Client: My target is a hemerythrin-like domain-containing protein from Alphaproteobacteria.

Target sequence: MDIYERIKKDHDDAREVMKKLKETTARAEKTRTELFTKFKLDMWAHHKVEEAVFYSYLRDDTKMSEDSYEALNEHHVANGLLEELDTFPVTSEEWGVKFGALSELIEHHMDEEEEDFFPKARKILSKEQADLIGDRFDARKKVVLAAIMPIDEDEVKAA

Starting nanobody, numbered sequentially: QVQLQESGGGLVQPGGSLRLSCAASGLTLSINVMSWYRQAPGKERELVATTLNVGNRTQYADSVKGRFTISRDNAKNTVSLQMNSLKPEDTAVYYCNLRLFLFSGDSNYWGQGTQVTVSS

Structure prediction before any mutation:
Amino acid sequence: MDIYERIKKDHDDAREVMKKLKETTARAEKTRTELFTKFKLDMWAHHKVEEAVFYSYLRDDTKMSEDSYEALNEHHVANGLLEELDTFPVTSEEWGVKFGALSELIEHHMDEEEEDFFPKARKILSKEQADLIGDRFDARKKVVLAAIMPIDEDEVKAA
Amino acid sequence: QVQLQESGGGLVQPGGSLRLSCAASGLTLSINVMSWYRQAPGKERELVATTLNVGNRTQYADSVKGRFTISRDNAKNTVSLQMNSLKPEDTAVYYCNLRLFLFSGDSNYWGQGTQVTVSS
């Protein structure tokens, strides 16, 4: 799986969880808590890995330096809103409104990345480079998740 | 400010049981891992059991697997360690640990420890 397919897979998973979260009401406290906590872990891991293996590669000494910094800034904004939501009960009206706004920002970022960023990256990266970065994404994601909970060393060295 | 308070340590005979508890105050819904570590005299601190607040993911050291059970009450921000079939080699100071994984940076908190002594 090349880097574009790999990132899109995570984006599609995020879209599905965001859809489920938006369909909940304030009365669905248990469901919102479980889905939102899962969503935060998924986004936390995705952002760290994408920044480490994809944006960093394109940011340094390529035509995509400015595009990569813009993407990093969009991650920073989304991350800030995710952390701010931790200060509101999932049953509050404020949480629901803020999550709606956050979802729009994340969806916009993912859409622009897939529609604009990826085509530009394809002009710079060969097929072989994109495949290699995809493999690095998978390997890095295992390392990032292992830092949260200790797991078998063999799982984190597979790359 | 996050603070951790352990309880439940004590003296017990081999084969006995104890239940340790750790209450976290000031904790939010941040991604977090709560763990139990132990340190015996003259030994390095070791991980005993760990639990993530996402899903039902837990892990145990091989030396305690099948005898110890970590459980978590997210409503009370409490983690517990049920220790069964205790052996003299389980004698140690047991520490509660909390790791927060924030987008802005990680944080790490330790309790003061509670003594567990297994002897006849």
């Amino acid at each position: 799986m090349d880097i574009y397919e790999r990132i899109k897979k995570d984006h599609d998973d995020a879209r599905e969880v965001m859809k489920k979260l938006k369909e909940t009401t304030a009365r669905a406290e248990k469901t919102r808590t479980e889905l939102f906590t899962k969503f935060k872990l998924d986004m936390w891991a995705h952002h760290k890995v994408e920044e480490a293996v994809f944006y960093s590669y394109l940011r340094d000494d390529t035509k995509m330096s400015e595009d990569s910094y813009e993407a990093l800034n969009e991650h920073h904004v989304a991350n800030g809103l995710l952390e701010e939501l931790d200060t509101f009960p999932v049953t509050s009206e404020e949480w629901g409104v803020k999550f709606g706004a956050l979802s729009e920002l994340i969806e916009h970022h993912m859409d622009e990345e897939e529609e604009d960023f990826f085509p530009k990256a394809r002009k710079i990266l060969s097929k072989e480079q994109a495949d290699l970065i995809g493999d690095r994404f998978d390997a890095r994601k295992k390392v990032v998740l292992a830092a949260i909970m200790p797991i078998d060393e063999d799982e984190v060295k597979a790359a | 400010q996050v603070q951790l308070q352990e309880s439940g340590g004590g003296l017990v005979q081999p084969g006995g049981s104890l239940r340790l508890s750790c209450a976290a105050s000031g904790l939010t819904l941040s991604i977090n891992v709560m763990s139990w570590y132990r340190q015996a005299p003259g030994k390095e601190r070791e991980l005993v059991a760990t639990t993530l607040n996402v899903g039902n993911r837990t892990q145990y050291a091989d030396s305690v697997k099948g005898r110890f059970t970590i459980s978590r009450d997210n409503a009370k921000n409490t983690v517990s360690l049920q220790m069964n079939s205790l052996k003299p080699e389980d004698t140690a100071v047991y520490y509660c640990n909390l790791r927060l994984f924030l987008f802005s940076g990680d944080s790490n908190y330790w309790g003061q420890g509670t003594q567990v002594t297994v002897s006849s």

Where does it sit?

Consultant: Mainly on the target's helices around W44 and E83, and on the stretch from A147 to I151. All structures and binding effects here are computed, not measured.

Client: Does L29→I + I31→K + F101→Y damage the interface?

Consultant: Yes, predicted binding suffers. The parent's CDR1 sets L29 against target T33 and I31 against K40, L41 and W44, while F101 in CDR3 meets W44 and I148. This design has no reliable placement, but lysine beside target K40 may be repelled.

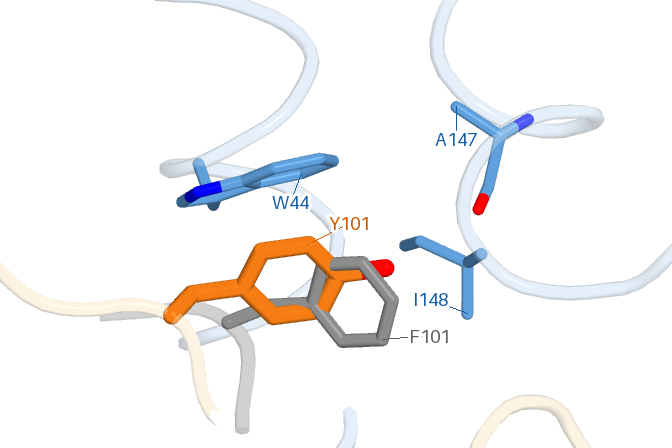
F101→Y overlaid on the parent's pose near target W44, A147 and I148, with the old side chain gray, the new orange and the target blue. These views use one predicted model apiece and draw its polar contacts as dashes; some don't hold up in repeat predictions, and the text doesn't count them.

Client: Does L29→Y + L102→Y + F103→Y give the target a stronger partner?

Consultant: Yes, a stronger one is predicted, and it becomes the parent. Y29 extends beyond target T33 to F36, D86, P89 and V90, hydrogen-bonding to V90's backbone. Y102 rests on target E83 and bonds through its backbone to W44, both of which leucine only grazed. Y103 leaves phenylalanine's spot by target M43, W44 and L82 for polar surroundings including H75 and H76, and hydrogen-bonds to E51. The hydroxyls plausibly help, though no edit is isolated.

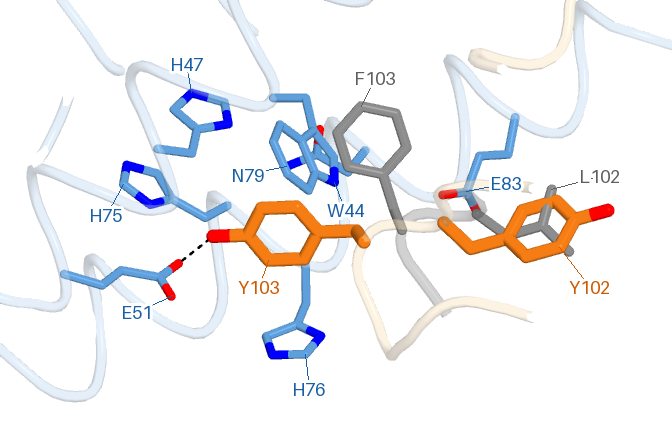
F103→Y and L102→Y with target W44, E51, H75, H76 and E83.

Client: How does S35→E + Y103→F alter recognition?

Consultant: Predicted recognition worsens. In CDR1, S35 only brushed target P150, and glutamate finds no lasting contact. F103 returns to target W44 and L82 and loses the E51 bond, suggesting the hydroxyl holds the ring in the polar site.

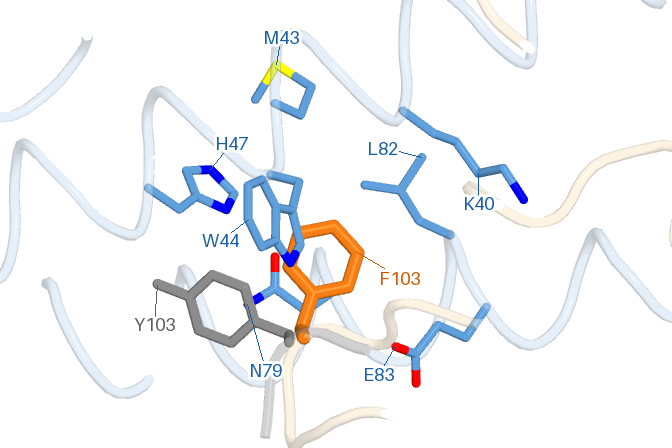
Y103→F with target W44, N79, L82 and E83.

Client: Is L52→F + R99→H likely to gain or lose affinity?

Consultant: Likely to lose a lot, with no dependable pose. L52 in CDR2 skims target L41, I148 and M149, where a ring might crowd. R99 in CDR3 bonds to target A147's backbone, which histidine may be too short to reach.

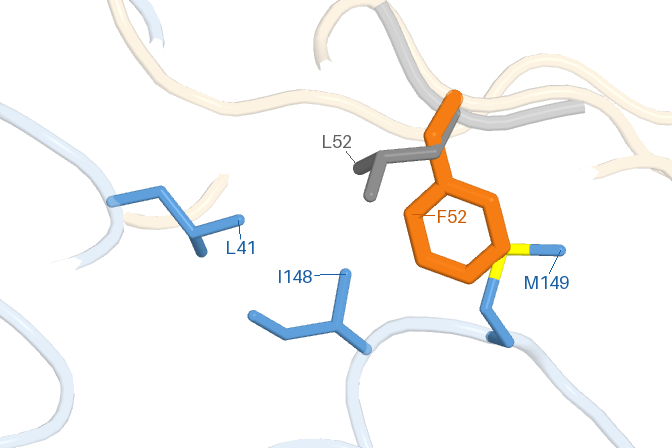
L52→F overlaid on the parent's pose near target L41, I148 and M149.

Client: Does S35→R + V54→P harm the interface?

Consultant: Yes, predicted binding suffers badly, and the placement is uncertain. The parent's V54 lies against target T37, K38 and L41. Proline could distort CDR2, or arginine may not fit where little S35 sat.

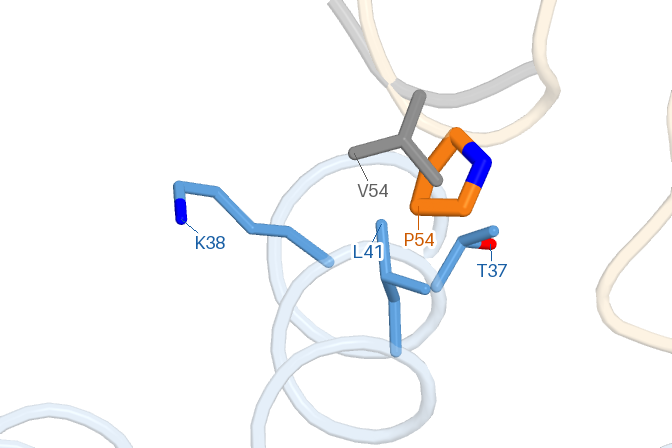
V54→P with target T37, K38 and L41.

Client: Would N53→S + Y102→R + Y103→F make a stronger partner?

Consultant: No, a much weaker one is predicted, without a trustworthy pose. N53 in CDR2 hardly meets target T37, so the likelier cost is losing Y102's ring against target E83 and Y103's bond to E51.

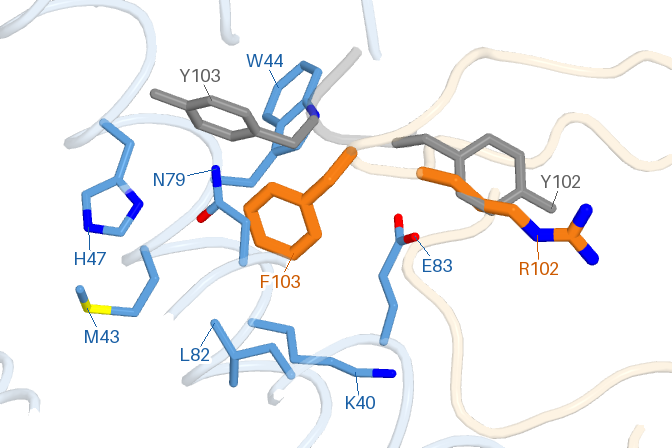
Y103→F and Y102→R with target W44, N79, L82 and E83.

Client: What does T28→G + R57→K + F101→I do to recognition?

Consultant: Modelled recognition improves, making this the parent. G28 still grazes target D86, and K57 keeps arginine's contact with M149. Position 101 shifts from target I148 to W44. Binder R99 adds a bond to I148's backbone, Y29 adds one to D86, and T50 reaches M149, though I31 leaves W44. The smaller isoleucine may let its neighbours settle, but the credit cannot be divided.

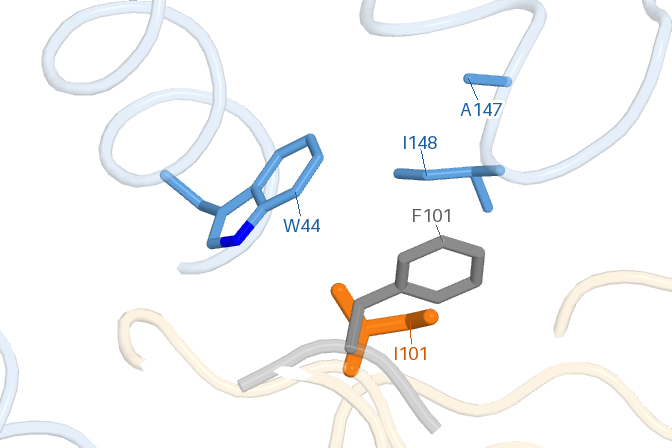
F101→I with target W44, A147 and I148.

Client: Should S30→G + R99→K + I101→V gain or lose affinity?

Consultant: It is expected to lose some. Position 30 stays marginal, and V101 touches target W44 and adds I148. K99 keeps only the I148 backbone bond, perhaps because lysine cannot bridge carbonyls as arginine's forked tip can. Binder Y29 also loses target T33, F36 and its V90 bond.

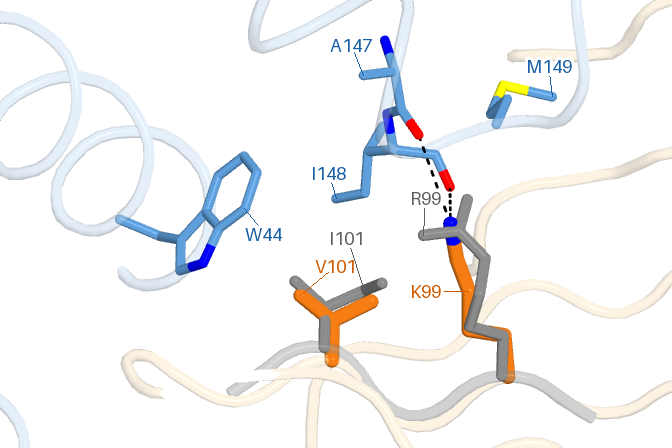
R99→K and I101→V with target W44, A147 and I148.

Client: Is Y29→L + K57→V + Y103→F damaging?

Consultant: Yes, binding likely suffers, although V57 still meets target M149. L29 gives up target T33, P89 and the V90 bond, and F103 again forfeits E51. Both replacements lack tyrosine's hydroxyl, a plausible cause.

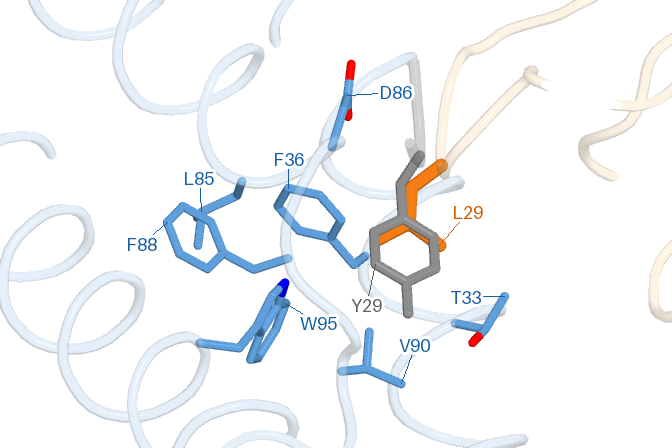
Y29→L with target T33, F36, D86 and V90.

Client: Does the target get a stronger partner from T58→L + R99→V + Y103→W?

Consultant: No, a far weaker one is predicted, with no settled pose. T58 in CDR2 is peripheral, near target M149. Valine cannot supply R99's side-chain bonds, and tryptophan may be too bulky for Y103's place by target H75 and H76.

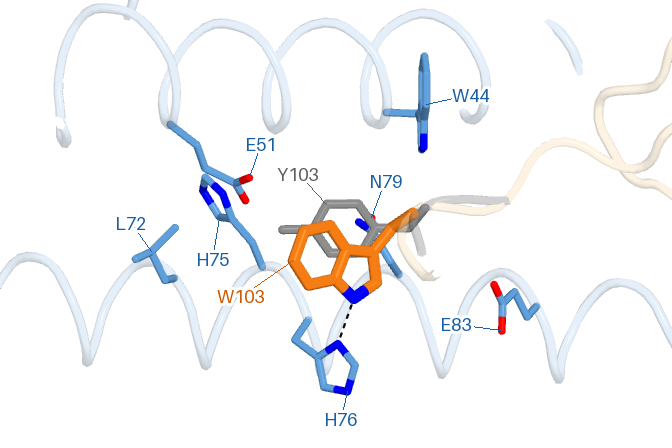
Y103→W with target E51, H75, H76 and N79.

Client: How does recognition respond to G28→T + K57→Q + Y102→G?

Consultant: It is predicted to worsen. T28 sits closer against target D86, but Q57 loosens from M149. G102 keeps its backbone bond to target W44 and loses the E83 contact, so the ring probably contributes something of its own.

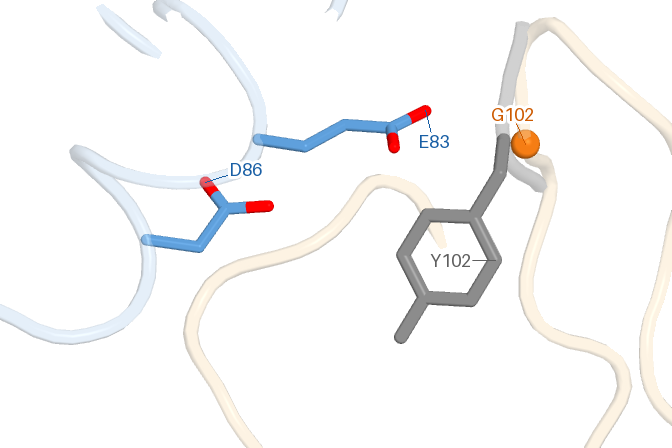
Y102→G with target E83 and D86.

Client: Assess the affinity of V33→I + Y102→N + Y103→L.

Consultant: A large loss is likely, and no convincing pose emerges. V33 in CDR1 just reaches target I148. The likelier trouble is removing both CDR3 rings, one against target E83 and the other bonded to E51.

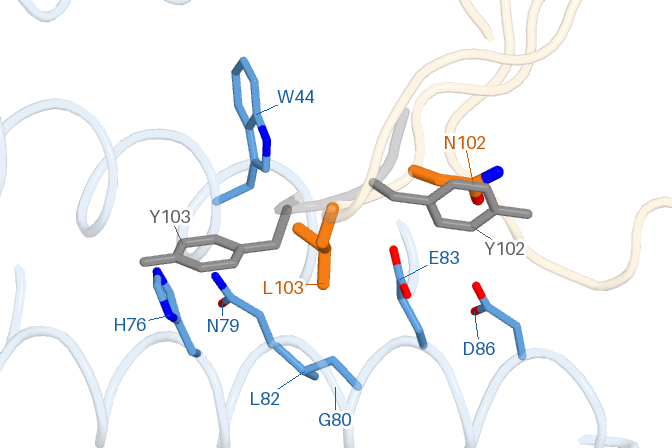
Y103→L and Y102→N with target W44, H76, N79 and E83.

Client: Does Y29→G + V33→I hurt the interface?

Consultant: Yes, predicted binding falls. I33 makes fuller contact with target I148 and M149, but G29 retains only its backbone bond to K40. Emptying the space by target F36, P89 and V90 probably outweighs that gain.

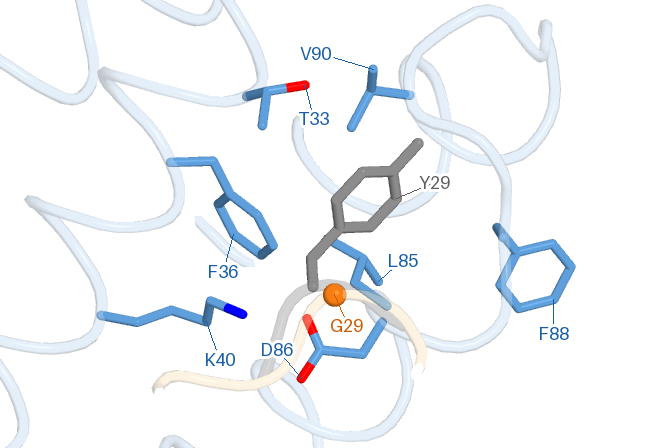
Y29→G with target F36, K40, D86 and V90.

Client: Is Y29→I + R99→F + Y102→P a stronger partner?

Consultant: No, it is predicted to be far weaker, and its position is unresolved. Isoleucine lacks Y29's hydroxyl for target V90, phenylalanine lacks R99's donors for A147 and I148, and proline could disturb Y102's backbone bond to W44.

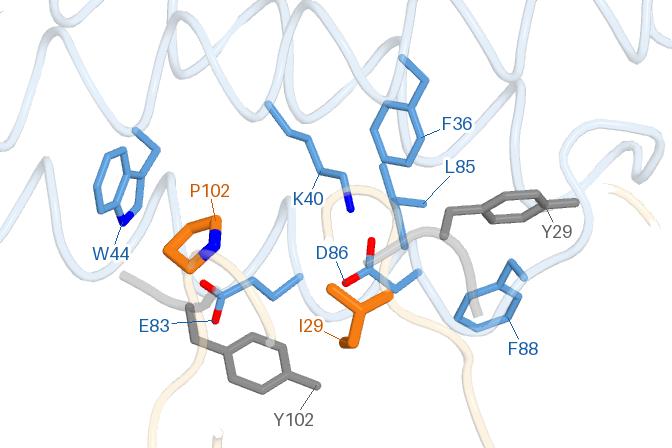
Y29→I and Y102→P overlaid on the parent's pose near target F36, W44, E83 and D86.

Client: How does I31→E + Y103→T change recognition?

Consultant: Computed recognition worsens sharply, leaving no credible pose. Glutamate puts charge where I31 lay against target K40 and the hydrophobic L41. Threonine has a hydroxyl but probably lacks Y103's reach to target E51.

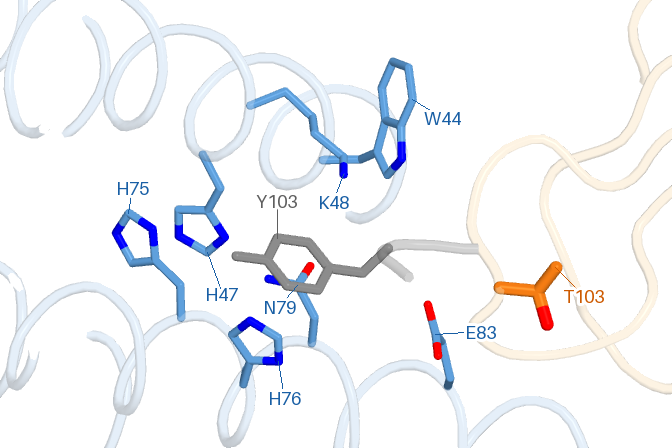
Y103→T overlaid on the parent's pose near target H75, H76, N79 and E83.

Client: Is S30→Q + D106→E likely to gain or lose affinity?

Consultant: Likely to gain, so it is kept. The longer Q30 rests against target D86, which serine only brushed, while position 106 in CDR3 has no stable contact either way. Binder I31 regains target W44, and Y29 loses its K40 bond. Glutamine is the more direct explanation, though it is not isolated.

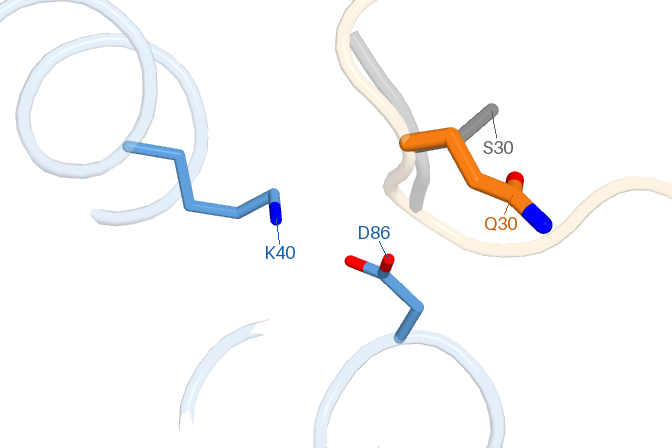
S30→Q with target K40 and D86.

Client: Which design is best overall?

Consultant: That one, predicted to bind far better than the start, with a confidently modelled interface. It carries T28→G + L29→Y + S30→Q + R57→K + F101→I + L102→Y + F103→Y + D106→E.

Final sequence: QVQLQESGGGLVQPGGSLRLSCAASGLGYQINVMSWYRQAPGKERELVATTLNVGNKTQYADSVKGRFTISRDNAKNTVSLQMNSLKPEDTAVYYCNLRLIYYSGESNYWGQGTQVTVSS

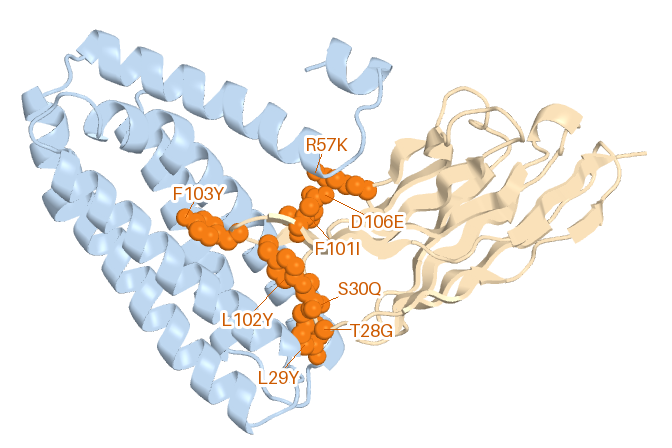
The final complex, with the target pale blue, the binder pale orange and side chains that differ from the start as orange spheres.

Client: What does this target want from a binder?

Consultant: The predictions favor tyrosines that both fill space and hydrogen-bond: binder Y29 between target F36 and V90, and Y103 by H75 and H76, reaching E51. They also favor Y102 against target E83, R99 bonding to the backbone of A147 and I148, and perhaps Q30 against D86. Branched hydrophobic side chains suit the rest, with binder I31 and I101 on target W44, and V54 on T37, K38 and L41.

They disfavor replacing those tyrosines or R99, putting charge at binder 31 or 35, and proline at 54 or 102. Since edits always come in groups, each single-position preference remains an inference.